Side-chain substitutions in a minibinder for a putative bacterial amidase

The target is a putative amidase domain-containing protein from Bacilli, possibly just one domain of it: MPTYNRMAAVAYANRWWDSFNPEYPVFRDDCTNFISQCLRAGGAPMRGAPNRGQGWWMIGQPERWSYSWSVAHSLRWYLETSTQGLRATRVSSASELQLGDVIFYDFTGDGRIDHSTIVTRIEQGVPYVNAHTSNSSDRIYTYEDSSAYTPNMQYYYYHIEDEF

The starting design is a 68-residue minibinder: QISEEELEAVFKIIEALEQEQEKIGEEAQKSPSGKLSASQKKMVRSLQAMIQFLWDKYGDALDEKYFQ

Here is the predicted structure of the unmutated complex.
């Protein structure tokens, strides 16, 4: 069974956090495109092309992608509902996360996911993350130093399943 | 062309759909498995399809008004 290569995903996140891989499109709001690239580097299979509302996929010629590839809210719900390939389990705390897992952020607490990050280091149960928009490397997961942070911030922790 | 009133109504509809997804997620968290049932997954995906349709149609205007 193909498995999620967490170290490959982390290596990708560390290579590209401050630049753009020319094999992929660049978006104005690139955070989820970056996370999707990391998951793909970890071996996550694409599914559902060419239906933009189904699956998780990206093709280069012509350049097209699913909503779940590029939109944080869509990726969160794809991970929650997927039964094949790229799948995840929501966990209740950051201490349950492993390298290559994903965190979604609702900065205002209104139920809309605004941002996504990938865990690249864990120290004493505390995850540190990489992200695009704004480009971040080895950043503490809480984002308390972000100008977007509010007291109503909600975190959604997703453990990527080890088997596809 | 969309009026400001129509755009505000669309945004409120999107917010309501997203809140319904979150309600379903909270219900699943309370279940013994903590996971969405098959029927809950279908409902979340249907809600997502509605949200994506509205973004496809109004996304440029919504981005300019609410996310710039």
């Amino acid at each position: 069974m193909p498995t999620y290569n967490r170290m490959a995903a982390v290596a990708y996140a560390n290579r590209w956090w401050d630049s753009f891989n020319p094999e992929y499109p660049v978006f104005r709001d690139d955070c989820t495109n970056f996370i999707s690239q990391c998951l793909r580097a970890g071996g996550a299979p694409m599914r559902g092309a060419p239906n933009r509302g189904q699956g998780w996929w990206m093709i280069g010629q012509p350049e097209r992608w699913s909503y779940s590839w590029s939109v944080a809210h869509s990726l969160r719900w794809y991970l929650e509902t997927s039964t094949q390939g790229l799948r995840a389990t929501r966990v209740s705390s950051a201490s349950e996360l492993q390298l290559g897992d994903v965190i979604f952020y609702d900065f205002t607490g209104d139920g809309r996911i605004d941002h996504s990050t990938i865990v690249t280091r864990i120290e004493q149960g505390v995850p540190y993350v990489n992200a695009h928009t704004s480009n971040s490397s080895d950043r503490i997961y809480t984002y308390e130093d972000s100008s977007a942070y509010t007291p109503n911030m909600q975190y959604y922790y997703y453990h990527i399943e080890d088997e596809f | 062309q969309i009026s400001e009133e129509e755009l505000e109504a669309v945004f409120k509809i999107i917010e309501a759909l997203e809140q319904e997804q979150e309600k379903i997620g909270e219900e699943a968290q309370k279940s013994p498995s903590g996971k969405l049932s098959a029927s809950q997954k279908k409902m979340v995906r249907s809600l997502q399809a509605m949200i994506q349709f509205l973004w496809d149609k109004y996304g440029d205007a919504l981005d300019e008004k609410y996310f710039q």

The target site includes helical residues such as Tyr67, His73, Ser74, Arg76, Trp77, Glu80 and Thr81, the strand residues Thr89, Arg90 and Tyr156, and loop residues including Gly53 and Asp110 to Arg112.

All structures and binding effects here are computed from a model's assessment of the interface, not measured. The starting design has no reliable placement on the target. Each step alters the best design so far, called the parent sequence.

What does lysine in place of Gln52, in the binder's second helix, do? It is predicted to destabilize the complex. Neither version docks convincingly, so no contact explains the result, and Gln52 stays.

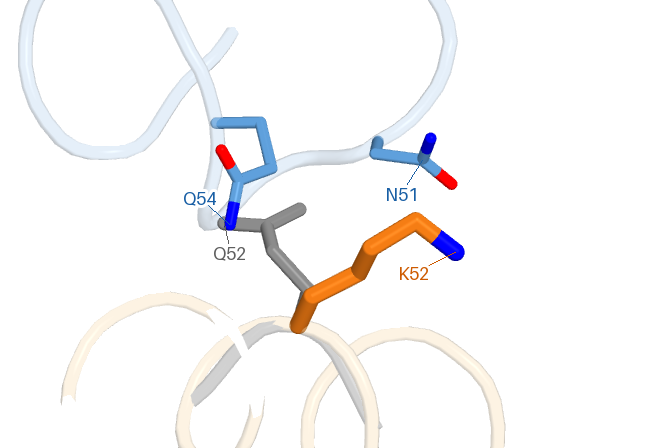
Lysine in place of Gln52 near target Asn51 and Gln54, with the old side chain gray, the new one orange and target residues blue. The close-ups each come from a single predicted structure, whose polar contacts are dashed; a bond that most other predictions lack is treated as absent in the text.

How does histidine in place of Phe67, in the binder's tail, fare? This version is more likely to bind, by the model, and becomes the parent sequence. The binder now adopts a credible pose, though His67 only grazes target Arg28, too little contact to explain the gain.

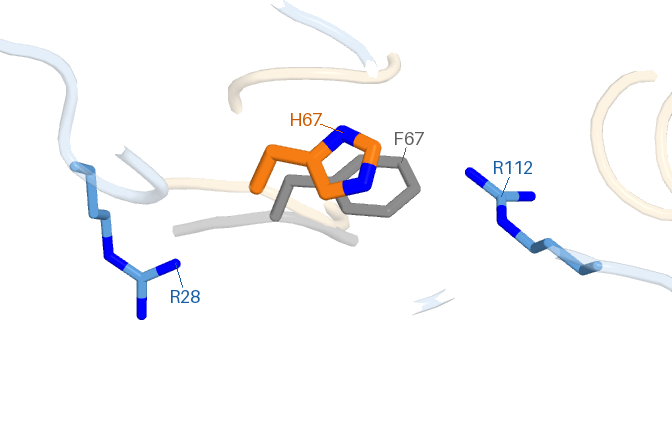
Histidine in place of Phe67, with target Arg28 and Arg112.

What about tryptophan in place of Gly25, in the binder's first helix? The substitution is predicted to destabilize the complex greatly. Gly25 lies just within reach of target Trp77 and Arg90, and with tryptophan the pose becomes uncertain. There is probably no room for a bulky ring, so glycine remains.

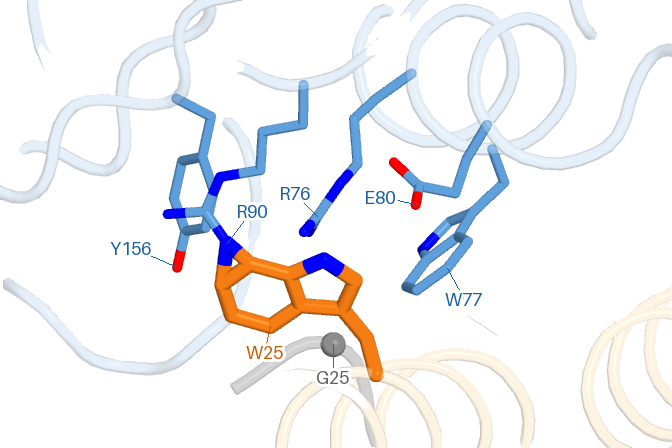
Tryptophan in place of Gly25, with target Arg76, Trp77, Glu80, Arg90 and Tyr156.

What happens with aspartate in place of the binder's His67? By the model, the design is far more likely to bind, and Asp67 is carried forward. Contacts don't explain why: aspartate has no consistent partner, while binder Phe11 and Gln52 lose touch with target Arg112 and Gly53, respectively. A progressively more polar tail may help indirectly.

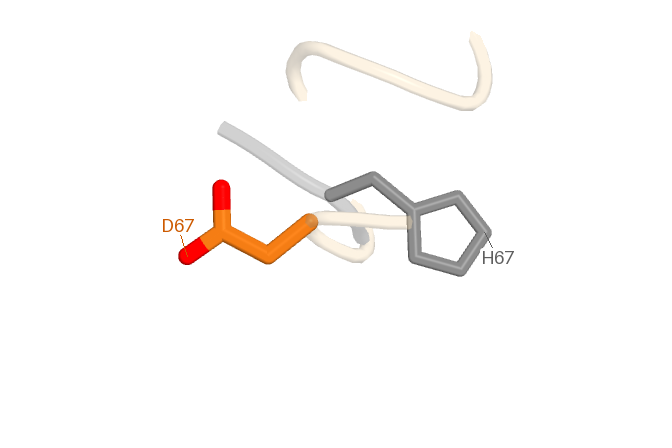
Aspartate in place of His67, with no target residue close enough to draw.

How does the first helix respond to methionine in place of Gln21? The complex is predicted to be much less stable. Gln21 hydrogen-bonds to target His73 and rests against Trp77, whereas the methionine version has no dependable pose. Methionine is similar in size but lacks the amide, suggesting that the hydrogen bond matters. Gln21 stays.

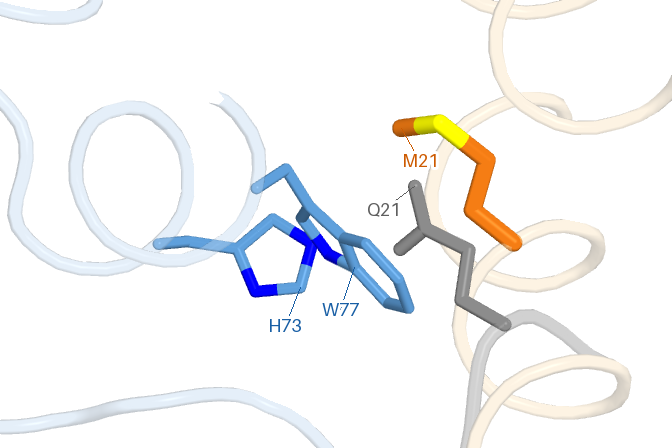
Methionine in place of Gln21, with target His73 and Trp77.

And alanine in place of Phe11, earlier in that helix? Predicted binding is essentially unchanged. Neither side chain holds a lasting contact with the target, so the ring seems to contribute little. The parent sequence keeps Phe11.

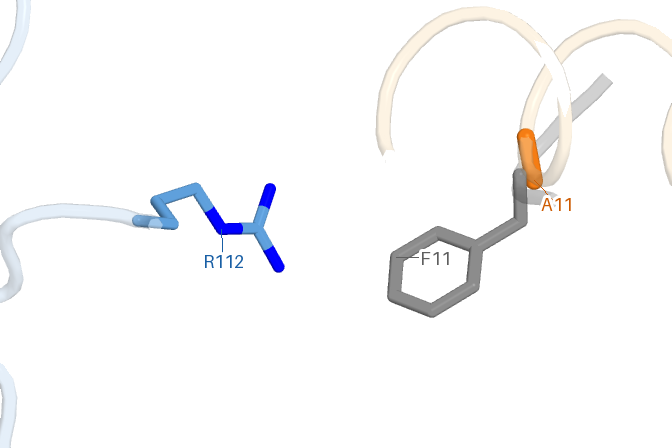
Alanine in place of Phe11, with target Arg112.

What comes of asparagine in place of Gln48, in the second helix? This binder is much less likely to bind, by the model. Gln48 hydrogen-bonds to target Ser74, while asparagine merely brushes Trp77. The same amide on a shorter stalk apparently cannot reach the serine, and Gln48 is retained.

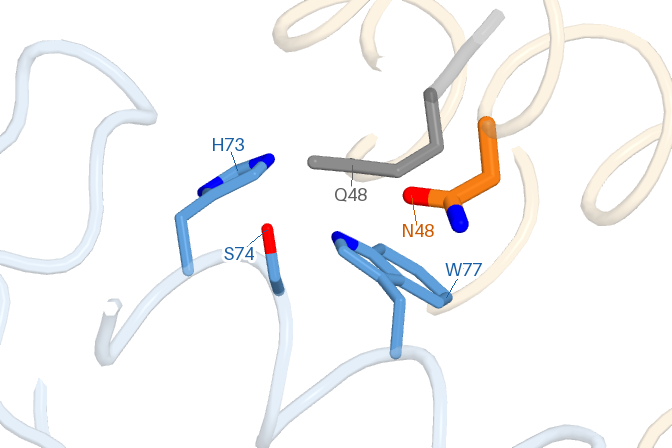
Asparagine in place of Gln48, with target His73, Ser74 and Trp77.

What does tyrosine in place of the binder's Gln52 do? It is predicted to stabilize the complex and joins the parent sequence. Glutamine lies against target Tyr67 and hydrogen-bonds to Ser74. Tyrosine preserves both interactions and also presses against Gly53 and Ser74. Nearby, binder Trp55 settles against target Tyr67 and Val71, although Gln48 gives up its bond to Ser74. A broad ring with a polar tip seems to suit this partly aromatic, partly polar patch.

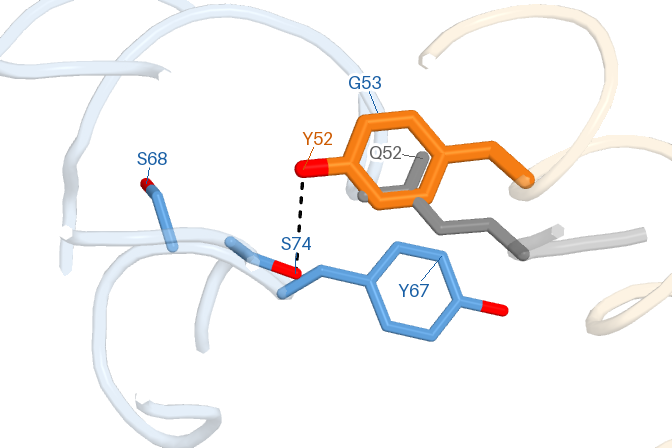
Tyrosine in place of Gln52, with target Gly53, Tyr67, Ser68 and Ser74.

How does asparagine in place of Glu22, in the first helix, compare? Predicted stability stays about level, so Glu22 remains. Glutamate forms a salt bridge with target Arg76, and both touches and hydrogen-bonds to Tyr156. Asparagine instead hydrogen-bonds to Arg76 and the Gly111 backbone, while binder Phe11 replaces Glu18 in leaning on target Arg112. The new contacts may offset the old.

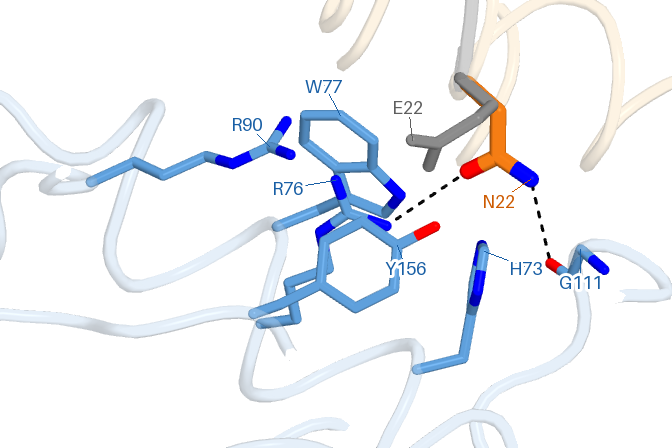
Asparagine in place of Glu22, with target His73, Arg76, Trp77, Arg90, Gly111 and Tyr156.

What about tyrosine in place of Leu36, in the loop between the binder's helices? A large destabilization is predicted. Leucine nestles against target Glu80, but the tyrosine version cannot be placed reliably. The longer, rigid side chain may crowd the target or distort the loop. Leu36 stays.

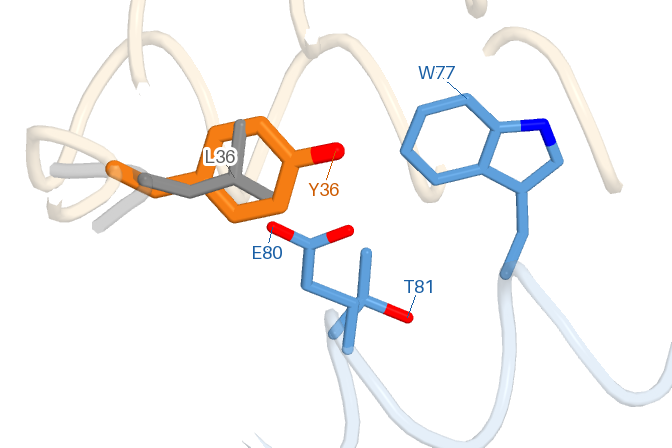
Tyrosine in place of Leu36, overlaid on the earlier pose, with target Trp77, Glu80 and Thr81.

Next door, what does leucine in place of Lys35 do? The model rates this design less likely to bind, so lysine is kept. Lys35 rests on target Thr89, which leucine hardly reaches, and binder Phe11 picks up contact with target Arg112. A greasy side chain may be unwelcome at this loop position.

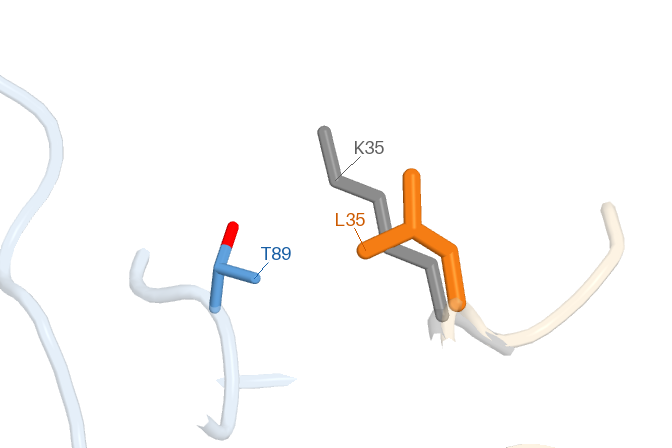
Leucine in place of Lys35, with target Thr89.

How does isoleucine in place of Val44, in the second helix, fare? It makes no appreciable difference to predicted binding, and valine stays. Both branched hydrophobic side chains sit against target Trp77 and Thr81, so an extra carbon appears to fit. Elsewhere, binder Glu26 loses a salt bridge with target Arg90.

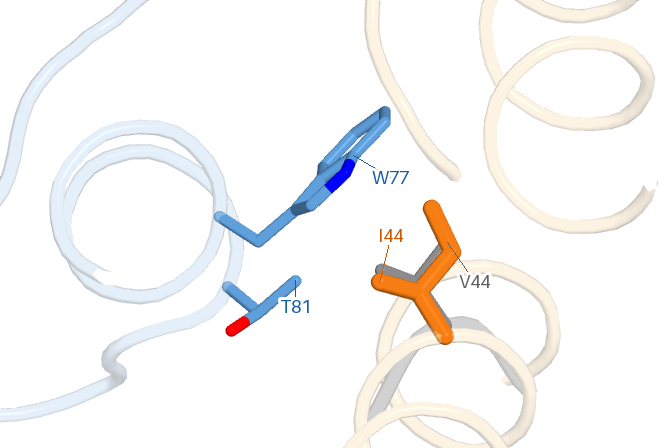
Isoleucine in place of Val44, with target Trp77 and Thr81.

What happens with lysine in place of Glu15 and methionine in place of Glu18, both in the first helix? Together they are predicted to stabilize the complex, and both enter the parent sequence. Glu15 has no regular partner, whereas Lys15 meets target Asp110 in a salt bridge. Met18 gives up glutamate's salt bridge with target Arg112 but still lies against that residue and His73. Removing negative charge near Asp110 could help, as could methionine's nonpolar surface, but neither substitution can take sole credit.

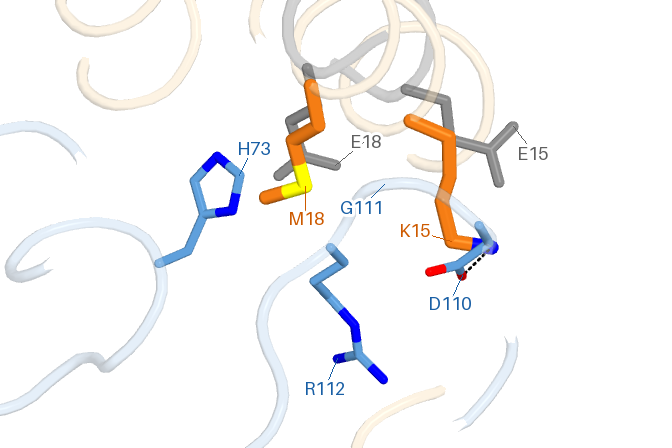
Lysine in place of Glu15 and methionine in place of Glu18, with target His73, Asp110, Gly111 and Arg112.

What follows from valine in place of Asp56, in the second helix? Binding becomes far less likely, by the model. Asp56 touches target Tyr67 and hydrogen-bonds to it, with backbone as well as side-chain involvement. With valine, the pose is no longer trustworthy. Its side chain cannot hydrogen-bond and is less comfortable in a helix, and either could matter. Asp56 is retained.

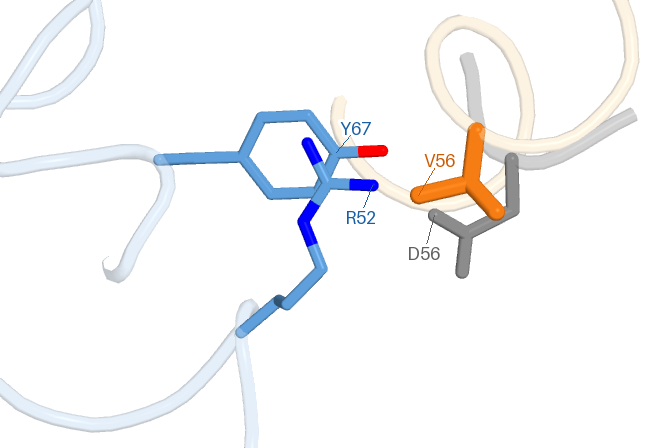
Valine in place of Asp56, overlaid on the earlier pose, with target Arg52 and Tyr67.

What about glutamine in place of the binder's Lys15? The complex is predicted to be about as stable, and lysine stays. Glutamine only skims target Asp110, so the salt bridge looks dispensable. The paired substitution's gain may therefore owe more to Met18 or to removing Glu15.

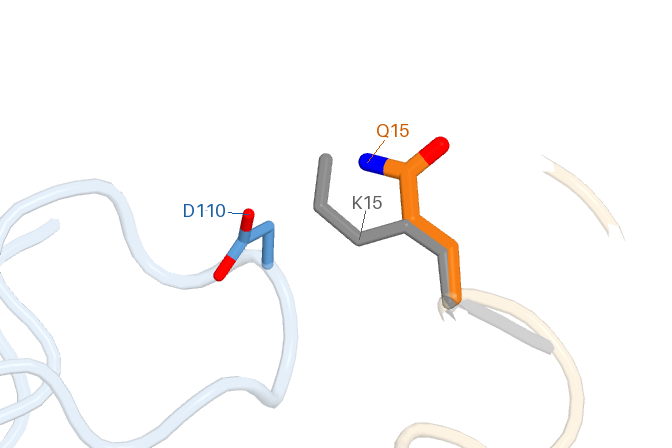
Glutamine in place of Lys15, with target Asp110.

How does threonine in place of Lys35, in the connecting loop, compare? Predicted binding holds steady, and Lys35 remains. In this background, lysine and threonine both make only glancing contact with target Thr89. Given leucine's earlier result, polarity may matter here more than length or charge.

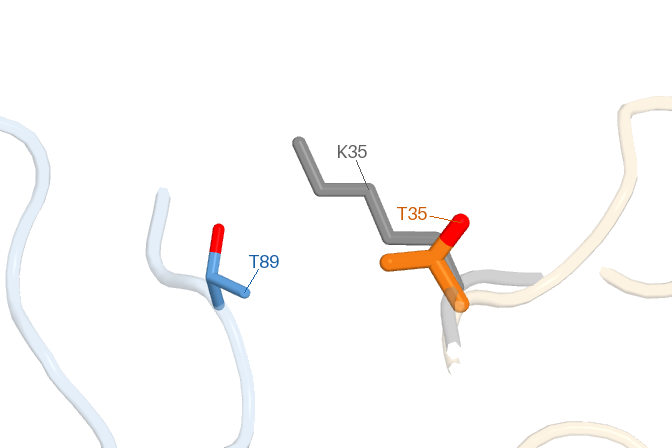
Threonine in place of Lys35, with target Thr89.

The best design overall carries Lys15, Met18, Tyr52 and Asp67. It has a confidently modelled interface and is predicted to be far more likely to bind than the start: QISEEELEAVFKIIKALMQEQEKIGEEAQKSPSGKLSASQKKMVRSLQAMIYFLWDKYGDALDEKYDQ

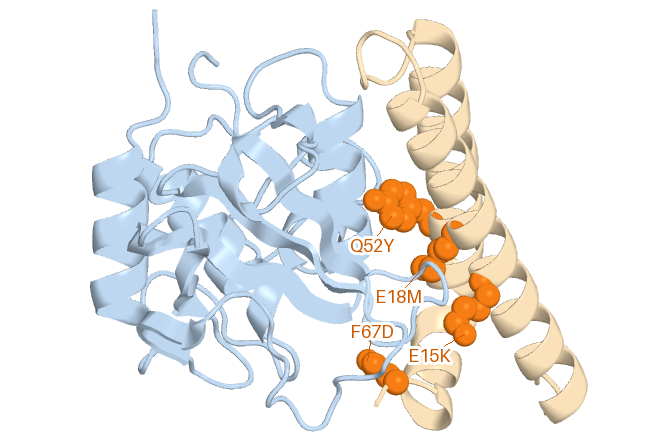
The final complex, with the target pale blue, the binder pale orange and side chains that differ from the start as orange spheres.

Along the binder's first helix, the predictions favor glutamine at 21 for target His73 and Trp77, and little bulk at 25. Position 22 accepts glutamate or asparagine facing target Arg76. Methionine at 18, against target His73 and Arg112, does well alongside lysine or glutamine at 15, near target Asp110.

On the second helix, they favor valine or isoleucine at 44 against target Trp77 and Thr81. Binder Tyr52, Trp55 and Asp56 gather around target Tyr67, with Tyr52 also bonding to Ser74. Glutamine is preferred at 48, though that comparison predates Tyr52. Outside the helices, they favor a polar residue at 35, leucine at 36 against target Glu80, and aspartate at 67, despite its lack of steady contact.

The predictions argue most strongly against large aromatic rings at binder positions 25 and 36, shortening Gln48, and trading the hydrogen-bonding side chains at 21 and 56 for hydrophobic ones.